Fitting a nanobody to an archaeal PIN domain protein

The surface this nanobody covers is a patch of helices and neighboring loops on a PIN domain-containing protein from Archaea, mixing charged, polar and hydrophobic side chains.

Target sequence: MSKKLSDKTKPIITDTGPLLLVLMGLYDINAIEDFKRLSSKYDSEDYDLVFQFIAKRKIIVTPQVLSEVSNFAEGLKNKFSEFIEGNRTTLEKIDEKYITKTNILASQEVIKFGFTDTSIILAAKETNALVLTDDHPLWGKCKKIGLDTMHMDEILSQKDIFKIGKR

Starting nanobody: EVQLVESGGGLVQPGGSLRLSCAASGFSVDEYLMSWVRQAPGKGLEWVSYILTIGDRTNYADSVKGRFTISRDNSKNTLYLQMNSLRAEDTASYYCARHDPLIIDLDVWGQGTLVTVSS

This is the structural model for those sequences.
Amino acid sequence: MSKKLSDKTKPIITDTGPLLLVLMGLYDINAIEDFKRLSSKYDSEDYDLVFQFIAKRKIIVTPQVLSEVSNFAEGLKNKFSEFIEGNRTTLEKIDEKYITKTNILASQEVIKFGFTDTSIILAAKETNALVLTDDHPLWGKCKKIGLDTMHMDEILSQKDIFKIGKR
Amino acid sequence: EVQLVESGGGLVQPGGSLRLSCAASGFSVDEYLMSWVRQAPGKGLEWVSYILTIGDRTNYADSVKGRFTISRDNSKNTLYLQMNSLRAEDTASYYCARHDPLIIDLDVWGQGTLVTVSS
Repeated sequence: MSKKLSDKTKPIITDTGPLLLVLMGLYDINAIEDFKRLSSKYDSEDYDLVFQFIAKRKIIVTPQVLSEVSNFAEGLKNKFSEFIEGNRTTLEKIDEKYITKTNILASQEVIKFGFTDTSIILAAKETNALVLTDDHPLWGKCKKIGLDTMHMDEILSQKDIFKIGKR
Repeated sequence: EVQLVESGGGLVQPGGSLRLSCAASGFSVDEYLMSWVRQAPGKGLEWVSYILTIGDRTNYADSVKGRFTISRDNSKNTLYLQMNSLRAEDTASYYCARHDPLIIDLDVWGQGTLVTVSS
């Protein structure tokens, strides 16, 4: 039952966007507004909601997602070392699910979705984790094949509560 | 059973202060995102403030920012709203509410406590 995500111990497999948002906010909440890759999509209230959603859950990532997050965060230039050191404990706690290149290449998904998204799909099948993504094509694929998935928009719709009564 | 009970409302002059309390039972306030929401007489609901479970991050509506402070005491399982520099437009019933992360809504509400700011 897709609306019964009441098991607070169910792990989450994150896509690059959600993970980058969380790690950037943990490093420096103000960086979200200054970092173009994030500020075009998200603000500090978005971070608060996503962080609150994932904070009590086990996080699983694939090596491909970690590599993409690192590539984006290197855009911090001289502050990248602070980003890593600020997140070292968190990164050490995140579980890594290794999906081999052989398995990725054997999947029909790689042609359309590429290595990173295919690694997420395959990891979700193996772990039965909830896929968290901000990418509509990936979300749609996960839904179609019966994987548990949540689009960031579903979490961020809670911001409507914070706009009650605003003029 | 899950319950929220507000207290601390009353009549106060403009410029005055009040502290509202919200006692929780049946769950721990440190496990949920918690909000204060208010409703002025004859008006709709207005969100006031939230507090996260982790990192103790808080946020406020622009209309109360700098004047109101949300906090909690986990040992008493109680949420607070410190209201300073009160204005007539702060007159409202104040509710604490628990966010349900799974249905993206406020799932548990208190009965409310009335704050009247009047000369």

All structures are computed, and every verdict on binding is a prediction drawn from a modelled interface, not a measurement. Residues are numbered sequentially along each chain, not by an antibody scheme. Mutations are always in the binder, and each step is compared with the template, the best design so far.

Problem 1. Binder Asp30 (CDR1) grazes target Lys56, Arg57 (CDR2) packs on target Ile29 and forms a salt bridge with Asp48, and Ile104 (CDR3) rests on target Gln158. What does Asp30Gln/Arg57Tyr/Ile104Thr do?

Solution. It ranks worse, with no reliable pose. Tyrosine cannot replace the salt bridge, a plausible cost, though any of the mutations could be responsible.

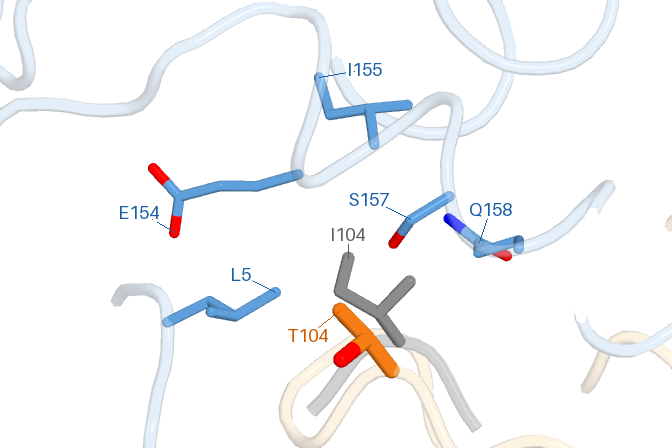
Ile104Thr near target Glu154, Ser157 and Gln158, with the old side chain gray, the new one orange and target residues blue. Here and below, any dashes link polar atoms that lie close in one sampled model; some don't hold up in repeat predictions, and the text doesn't count them.

Problem 2. Binder Leu33 (CDR1) lies against target Gln52. In CDR2, Leu52 packs on target Asp48 and Asn59 hydrogen-bonds to target Glu45. How does Leu33Ile/Leu52Phe/Asn59Arg fare?

Solution. The modelled interaction gets weaker, and the binder's placement is uncertain. Larger side chains may crowd the acidic patch under CDR2.

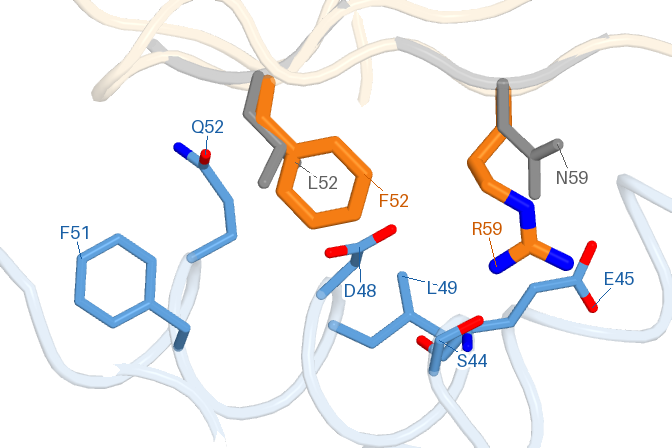
Leu52Phe/Asn59Arg, laid onto the template's pose, near target Glu45 and Asp48.

Problem 3. Binder Tyr50 (CDR2) hydrogen-bonds to target Asp48 and packs on it and Phe162, while Asn59 bonds to target Glu45. What follows from Tyr50Asp/Asn59Gln?

Solution. The design ranks worse and finds no dependable pose. Aspartate removes the ring and brings negative charge toward target Asp48, which probably repels it.

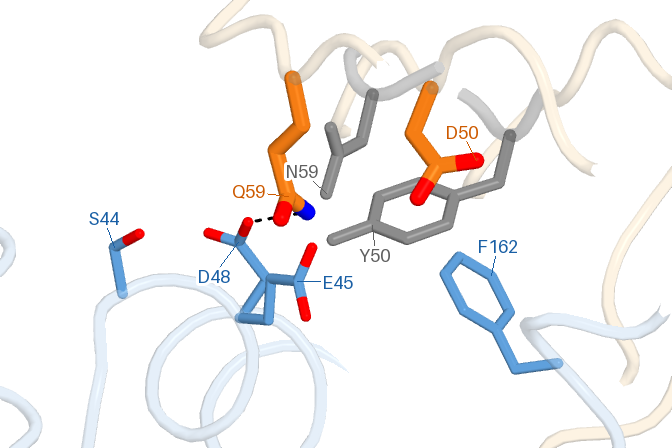
Tyr50Asp/Asn59Gln beside target Glu45, Asp48 and Phe162.

Problem 4. Binder Thr53 (CDR2) packs on target Gln52 and hydrogen-bonds to it through both backbone and side chain; Arg57 pairs with target Asp48. What about Thr53His/Arg57Thr?

Solution. This pair also ranks worse, without a trustworthy pose. Threonine is too short and uncharged to stand in for arginine, and histidine may fit poorly against target Gln52.

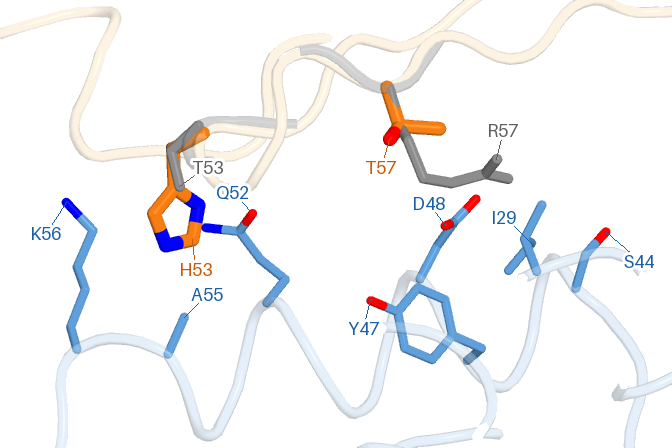
Thr53His/Arg57Thr, laid onto the template's pose, near target Ile29, Asp48 and Gln52.

Problem 5. Binder Glu31 (CDR1) only brushes target Lys8, Gln52 and Lys56, and Ile104 packs on target Gln158. What is the effect of Glu31Asp/Ile104Arg?

Solution. The modelled interaction gets stronger, and this becomes the template. Asp31 forms a salt bridge with target Lys56, as does binder Asp30, and its backbone bonds to target Lys8. Arg104 forms a salt bridge with target Glu154 and hydrogen-bonds to its backbone and to Ser157. Matching charges at both sites likely helps, though their shares cannot be separated.

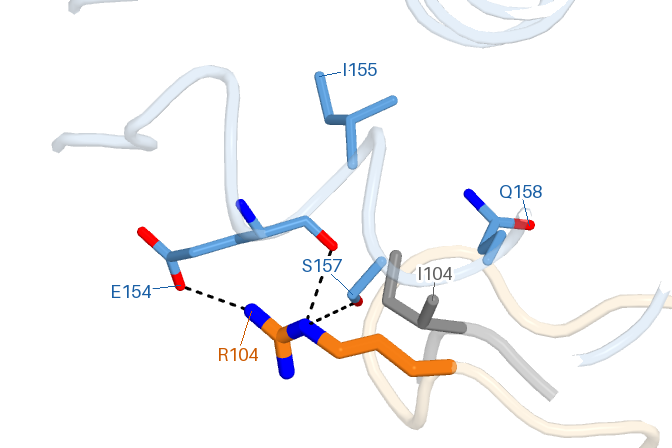
Ile104Arg beside target Glu154, Ser157 and Gln158.

Problem 6. Binder Pro101 (CDR3) makes only glancing contact with target Phe53, Glu154 and Gln158. How does Pro101Val compare?

Solution. It ranks better and is carried forward. Val101 packs on target Phe53, Ile155 and Gln158. Its branched side chain seems to fill this partly hydrophobic spot, and unlike proline it has a backbone NH available for hydrogen bonding.

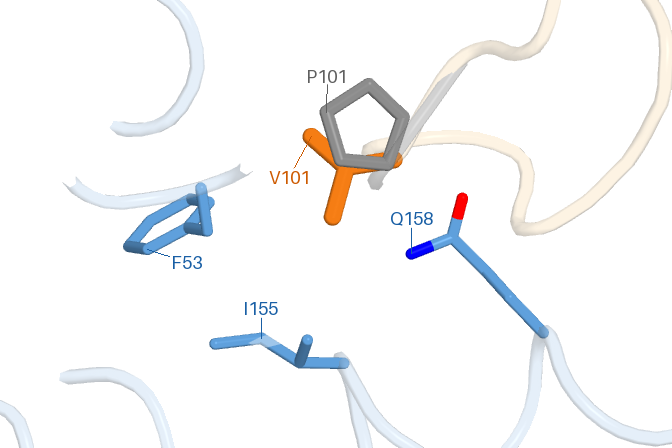
Pro101Val among target Phe53, Ile155 and Gln158.

Problem 7. Binder Asp30 now bonds through its backbone to target Lys56, Leu33 packs on target Gln52, and Arg57 touches target Ile29 and Tyr47 while pairing with Asp48. What does Asp30Asn/Leu33Val/Arg57Lys do?

Solution. Conservative as it looks, it ranks far worse, and no pose is convincing. Lysine keeps the charge but lacks arginine's broad, flat tip; the other mutations may matter as much.

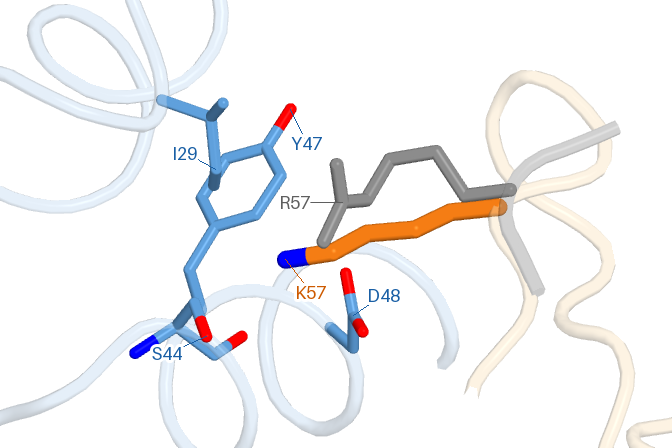
Arg57Lys, laid onto the template's pose, near target Ile29, Tyr47 and Asp48.

Problem 8. Binder Leu33 sits on target Gln52, Leu52 on target Asp48, and Leu102 (CDR3) on target Ser2 and Leu5. What comes of Leu33Ile/Leu52Asn/Leu102Tyr?

Solution. A stronger modelled interaction makes this the new template. Ile33 packs on target Asp48 and Leu49, and Asn52 hydrogen-bonds to that aspartate. Tyr102 packs on target Ser6, Lys8 and Phe53, and bonds to the target's Phe53 backbone and Arg57. Binder Asp30 and Thr53 lose backbone bonds, while His99 gains one to target Gln52. Polar groups replacing leucines beside polar partners probably help. Leu33Ile also appears in step 2, so its company evidently matters.

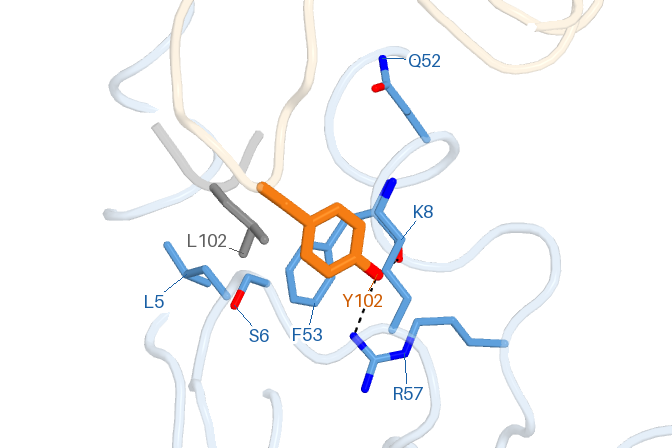
Leu102Tyr near target Ser6, Lys8, Phe53 and Arg57, with the old binder laid onto the new pose.

Problem 9. Binder Val101 packs on target Gln52, Phe53 and Gln158, and its backbone bonds to both glutamines. How does Val101Phe fare?

Solution. The ranking is far worse. Phe101 reaches target Leu49, but its backbone bond to Gln52 is gone. Binder His99 loses target Phe162, Tyr102 its bond to the target Phe53 backbone, and Arg104 its packing on target Leu5. The ring appears too bulky, displacing the rest of CDR3.

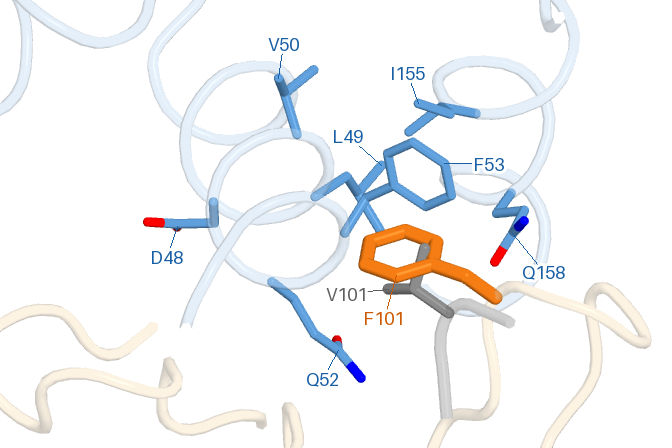
Val101Phe among target Leu49, Gln52, Phe53 and Gln158.

Problem 10. Binder Ile54 (CDR2) packs on target Phe51, and Tyr102 lies against target Ser6, Lys8, Phe53 and Arg57. What does Ile54Val/Tyr102Glu do?

Solution. The modelled interaction weakens. Val54 still touches target Phe51. Glu102 gains a salt bridge with target Arg57 and hydrogen bonds to Leu5 and Ser6, but loses the bond to the Phe53 backbone. The contacts do not clearly explain the drop; smaller side chains may simply pack less well.

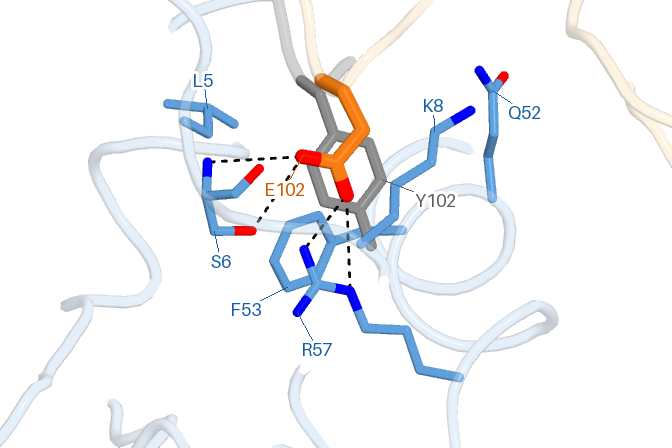
Tyr102Glu near target Leu5, Ser6, Phe53 and Arg57.

Problem 11. Binder Thr53 packs on target Gln52. His99 (CDR3) bonds to target Gln52 and Gln158 and packs on Ile161 and Phe162, while Tyr102 bonds to the target's Phe53 backbone and Arg57. What about Thr53Ile/His99Tyr/Tyr102Glu?

Solution. It ranks worse. Ile53 adds target Phe51, and Glu102 behaves as in step 10. Tyr99 reaches target Leu49 but gives up Gln158 and Phe162, and binder Val101 also loses target Gln158. Loosening the hold on that glutamine may contribute.

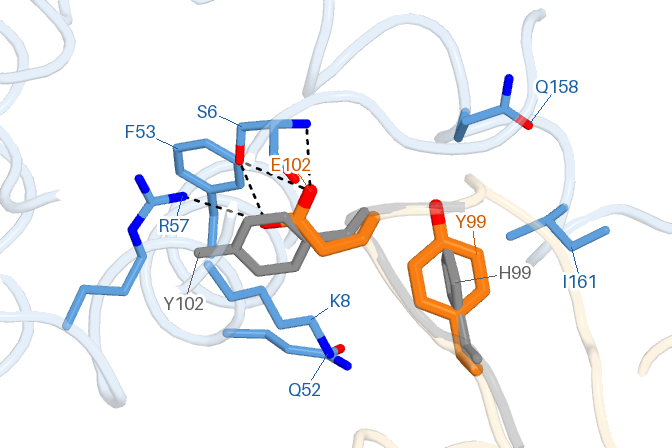
His99Tyr/Tyr102Glu near target Gln52, Phe53, Arg57, Gln158 and Ile161.

Problem 12. Binder Ile33 packs on target Asp48 and Leu49; Tyr50 covers target Glu45, Asp48 and Phe162 and bonds to Asp48. What results from Ile33Thr/Tyr50Gln?

Solution. The modelled interaction is far weaker, with no settled pose. Both replacements are smaller and more polar, which likely strips packing from around target Asp48.

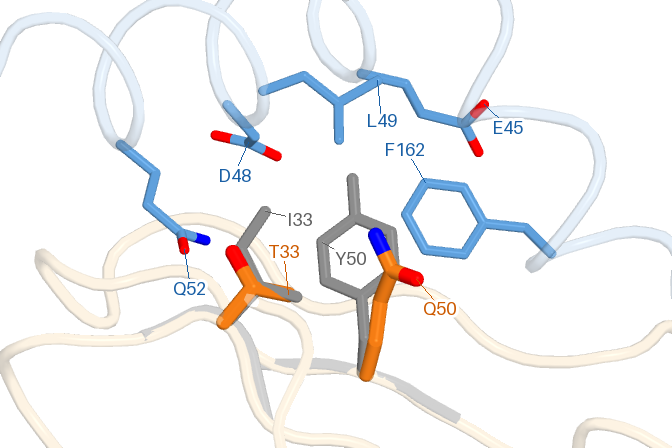
Ile33Thr/Tyr50Gln, laid onto the template's pose, near target Asp48, Leu49 and Phe162.

Problem 13. Binder Asn59 bonds to target Glu45, and Asp100 (CDR3) lightly touches target Lys8, Gln52 and Gln158. How does Asn59Arg/Asp100Gly compare?

Solution. It ranks far worse. Arg59 forms a salt bridge with target Glu45, and the Gly100 backbone bonds to target Gln52 and Gln158. However, binder His99 loses its bonds to those glutamines, and Val101 its packing on Gln158. Glycine may let CDR3 rearrange, although Asn59Arg, shared with step 2, is also a suspect.

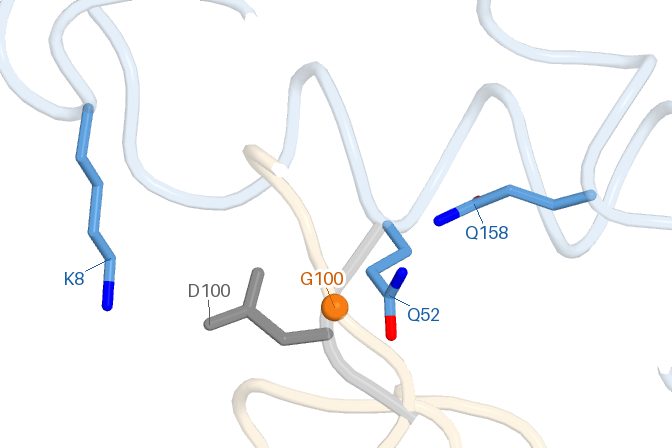
Asp100Gly near target Lys8, Gln52 and Gln158.

Problem 14. Neither binder Asp56 (CDR2) nor Ile103 (CDR3) has a lasting contact with the target. What does Asp56Asn/Ile103Val do?

Solution. The design ranks better and takes over as template. Asn56 remains out of contact, and Val103 just skims target Ser2 and Lys3. Binder Ile54 gains packing on target Tyr47 and Arg104 on target Glu154, while binder Arg57 loses a bond to target Ser44. The mutated residues' contacts do not explain the gain, which may be indirect.

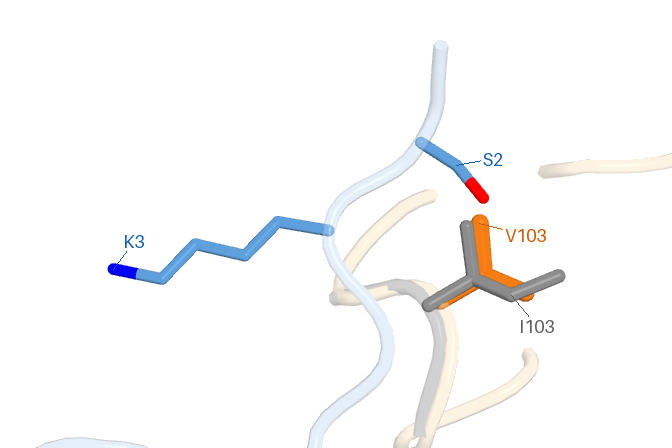
Ile103Val beside target Ser2 and Lys3.

Problem 15. Binder Asp31 pairs with target Lys56, Ile33 packs on target Asp48 and Leu49, and Tyr102 contacts target Leu5, Ser6, Lys8, Phe53 and Arg57. What follows from Asp31Glu/Ile33Tyr/Tyr102Asp?

Solution. The modelled interaction gets much weaker, leaving the pose in doubt. Tyrosine may be too large at position 33, and aspartate too short to replace the ring at 102.

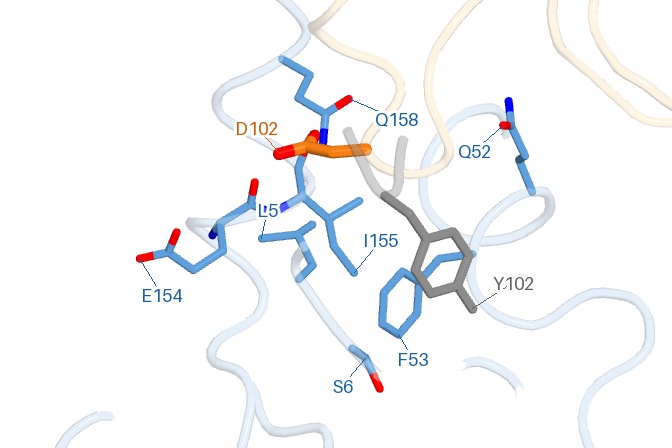
Tyr102Asp, laid onto the template's pose, near target Leu5, Ser6 and Phe53.

Problem 16. Binder Tyr50 hydrogen-bonds to target Asp48, His99 to target Gln52 and Gln158, and Tyr102 to target Phe53 and Arg57. How does Tyr50Met/His99Gln/Tyr102Val fare?

Solution. It ranks far worse, and no reliable pose emerges. Each mutation removes a ring that both packs and hydrogen-bonds, so the loss may be cumulative.

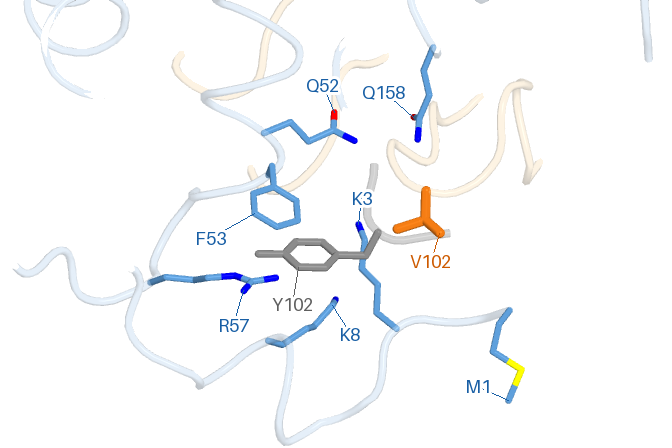
Tyr102Val near target Lys8, Phe53 and Arg57.

Problem 17. Binder Tyr50 packs on target Glu45, Asp48 and Phe162 and bonds to Asp48; His99 packs on target Ile161 and Phe162 and bonds to Gln52 and Gln158. What about Tyr50Phe/His99Lys?

Solution. The result is a far weaker modelled interaction. Phe50 keeps the packing but cannot bond to target Asp48. Lys99 keeps its hydrogen bonds but leaves target Phe162. Binder Asp100 also loses a salt bridge with target Lys8, and Arg104 its packing on target Glu154. The missing hydroxyl, the missing histidine ring or both could be the cause.

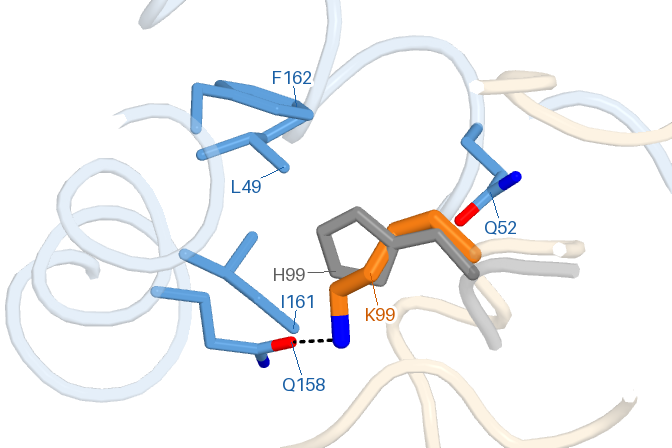
His99Lys near target Gln52, Gln158, Ile161 and Phe162.

The best design is the template from step 14, carrying Glu31Asp/Leu33Ile/Leu52Asn/Asp56Asn/Pro101Val/Leu102Tyr/Ile103Val/Ile104Arg. It ranks far better than the start, and its interface is predicted with confidence.

Final nanobody: EVQLVESGGGLVQPGGSLRLSCAASGFSVDDYIMSWVRQAPGKGLEWVSYINTIGNRTNYADSVKGRFTISRDNSKNTLYLQMNSLRAEDTASYYCARHDVYVRDLDVWGQGTLVTVSS

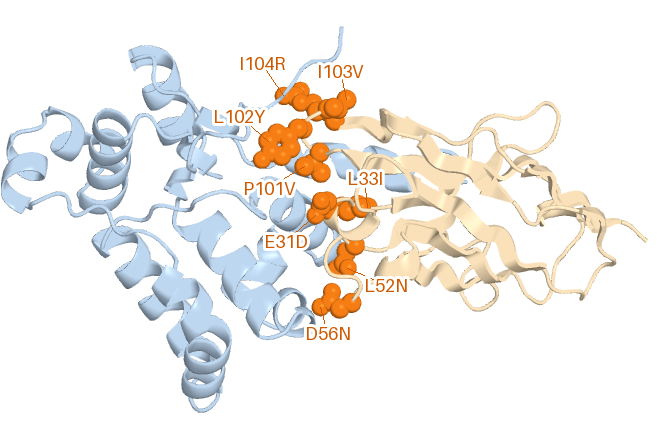
The whole final complex, with the target pale blue, the binder pale orange and side chains that differ from the start as orange spheres.

The predictions favor surrounding target Asp48 with binder Tyr50, Asn52 and Arg57, which offer hydrogen bond donors and a positive charge, and with Ile33 packing alongside. Nearby, binder Asn59 bonds to target Glu45 and Ile54 covers target Tyr47 and Phe51. Framework Trp47 rests on target Phe162 and bonds to the Ile164 backbone.

In CDR3, they favor His99 spanning target Gln52, Gln158 and Phe162, a compact hydrophobic valine at 101 against target Phe53, and a tyrosine at 102 that both packs and hydrogen-bonds. Complementary charges complete the modelled interface: binder Asp31 with target Lys56, Asp100 with target Lys8, and Arg104 with target Glu154.

The clearest thing to avoid is a bulky ring at 101, where single mutations isolate the effect. With less certainty, because the mutations come in groups, the predictions disfavor replacing binder Tyr50, Arg57, His99 or Tyr102, and gaining a salt bridge at the expense of existing packing and hydrogen bonds.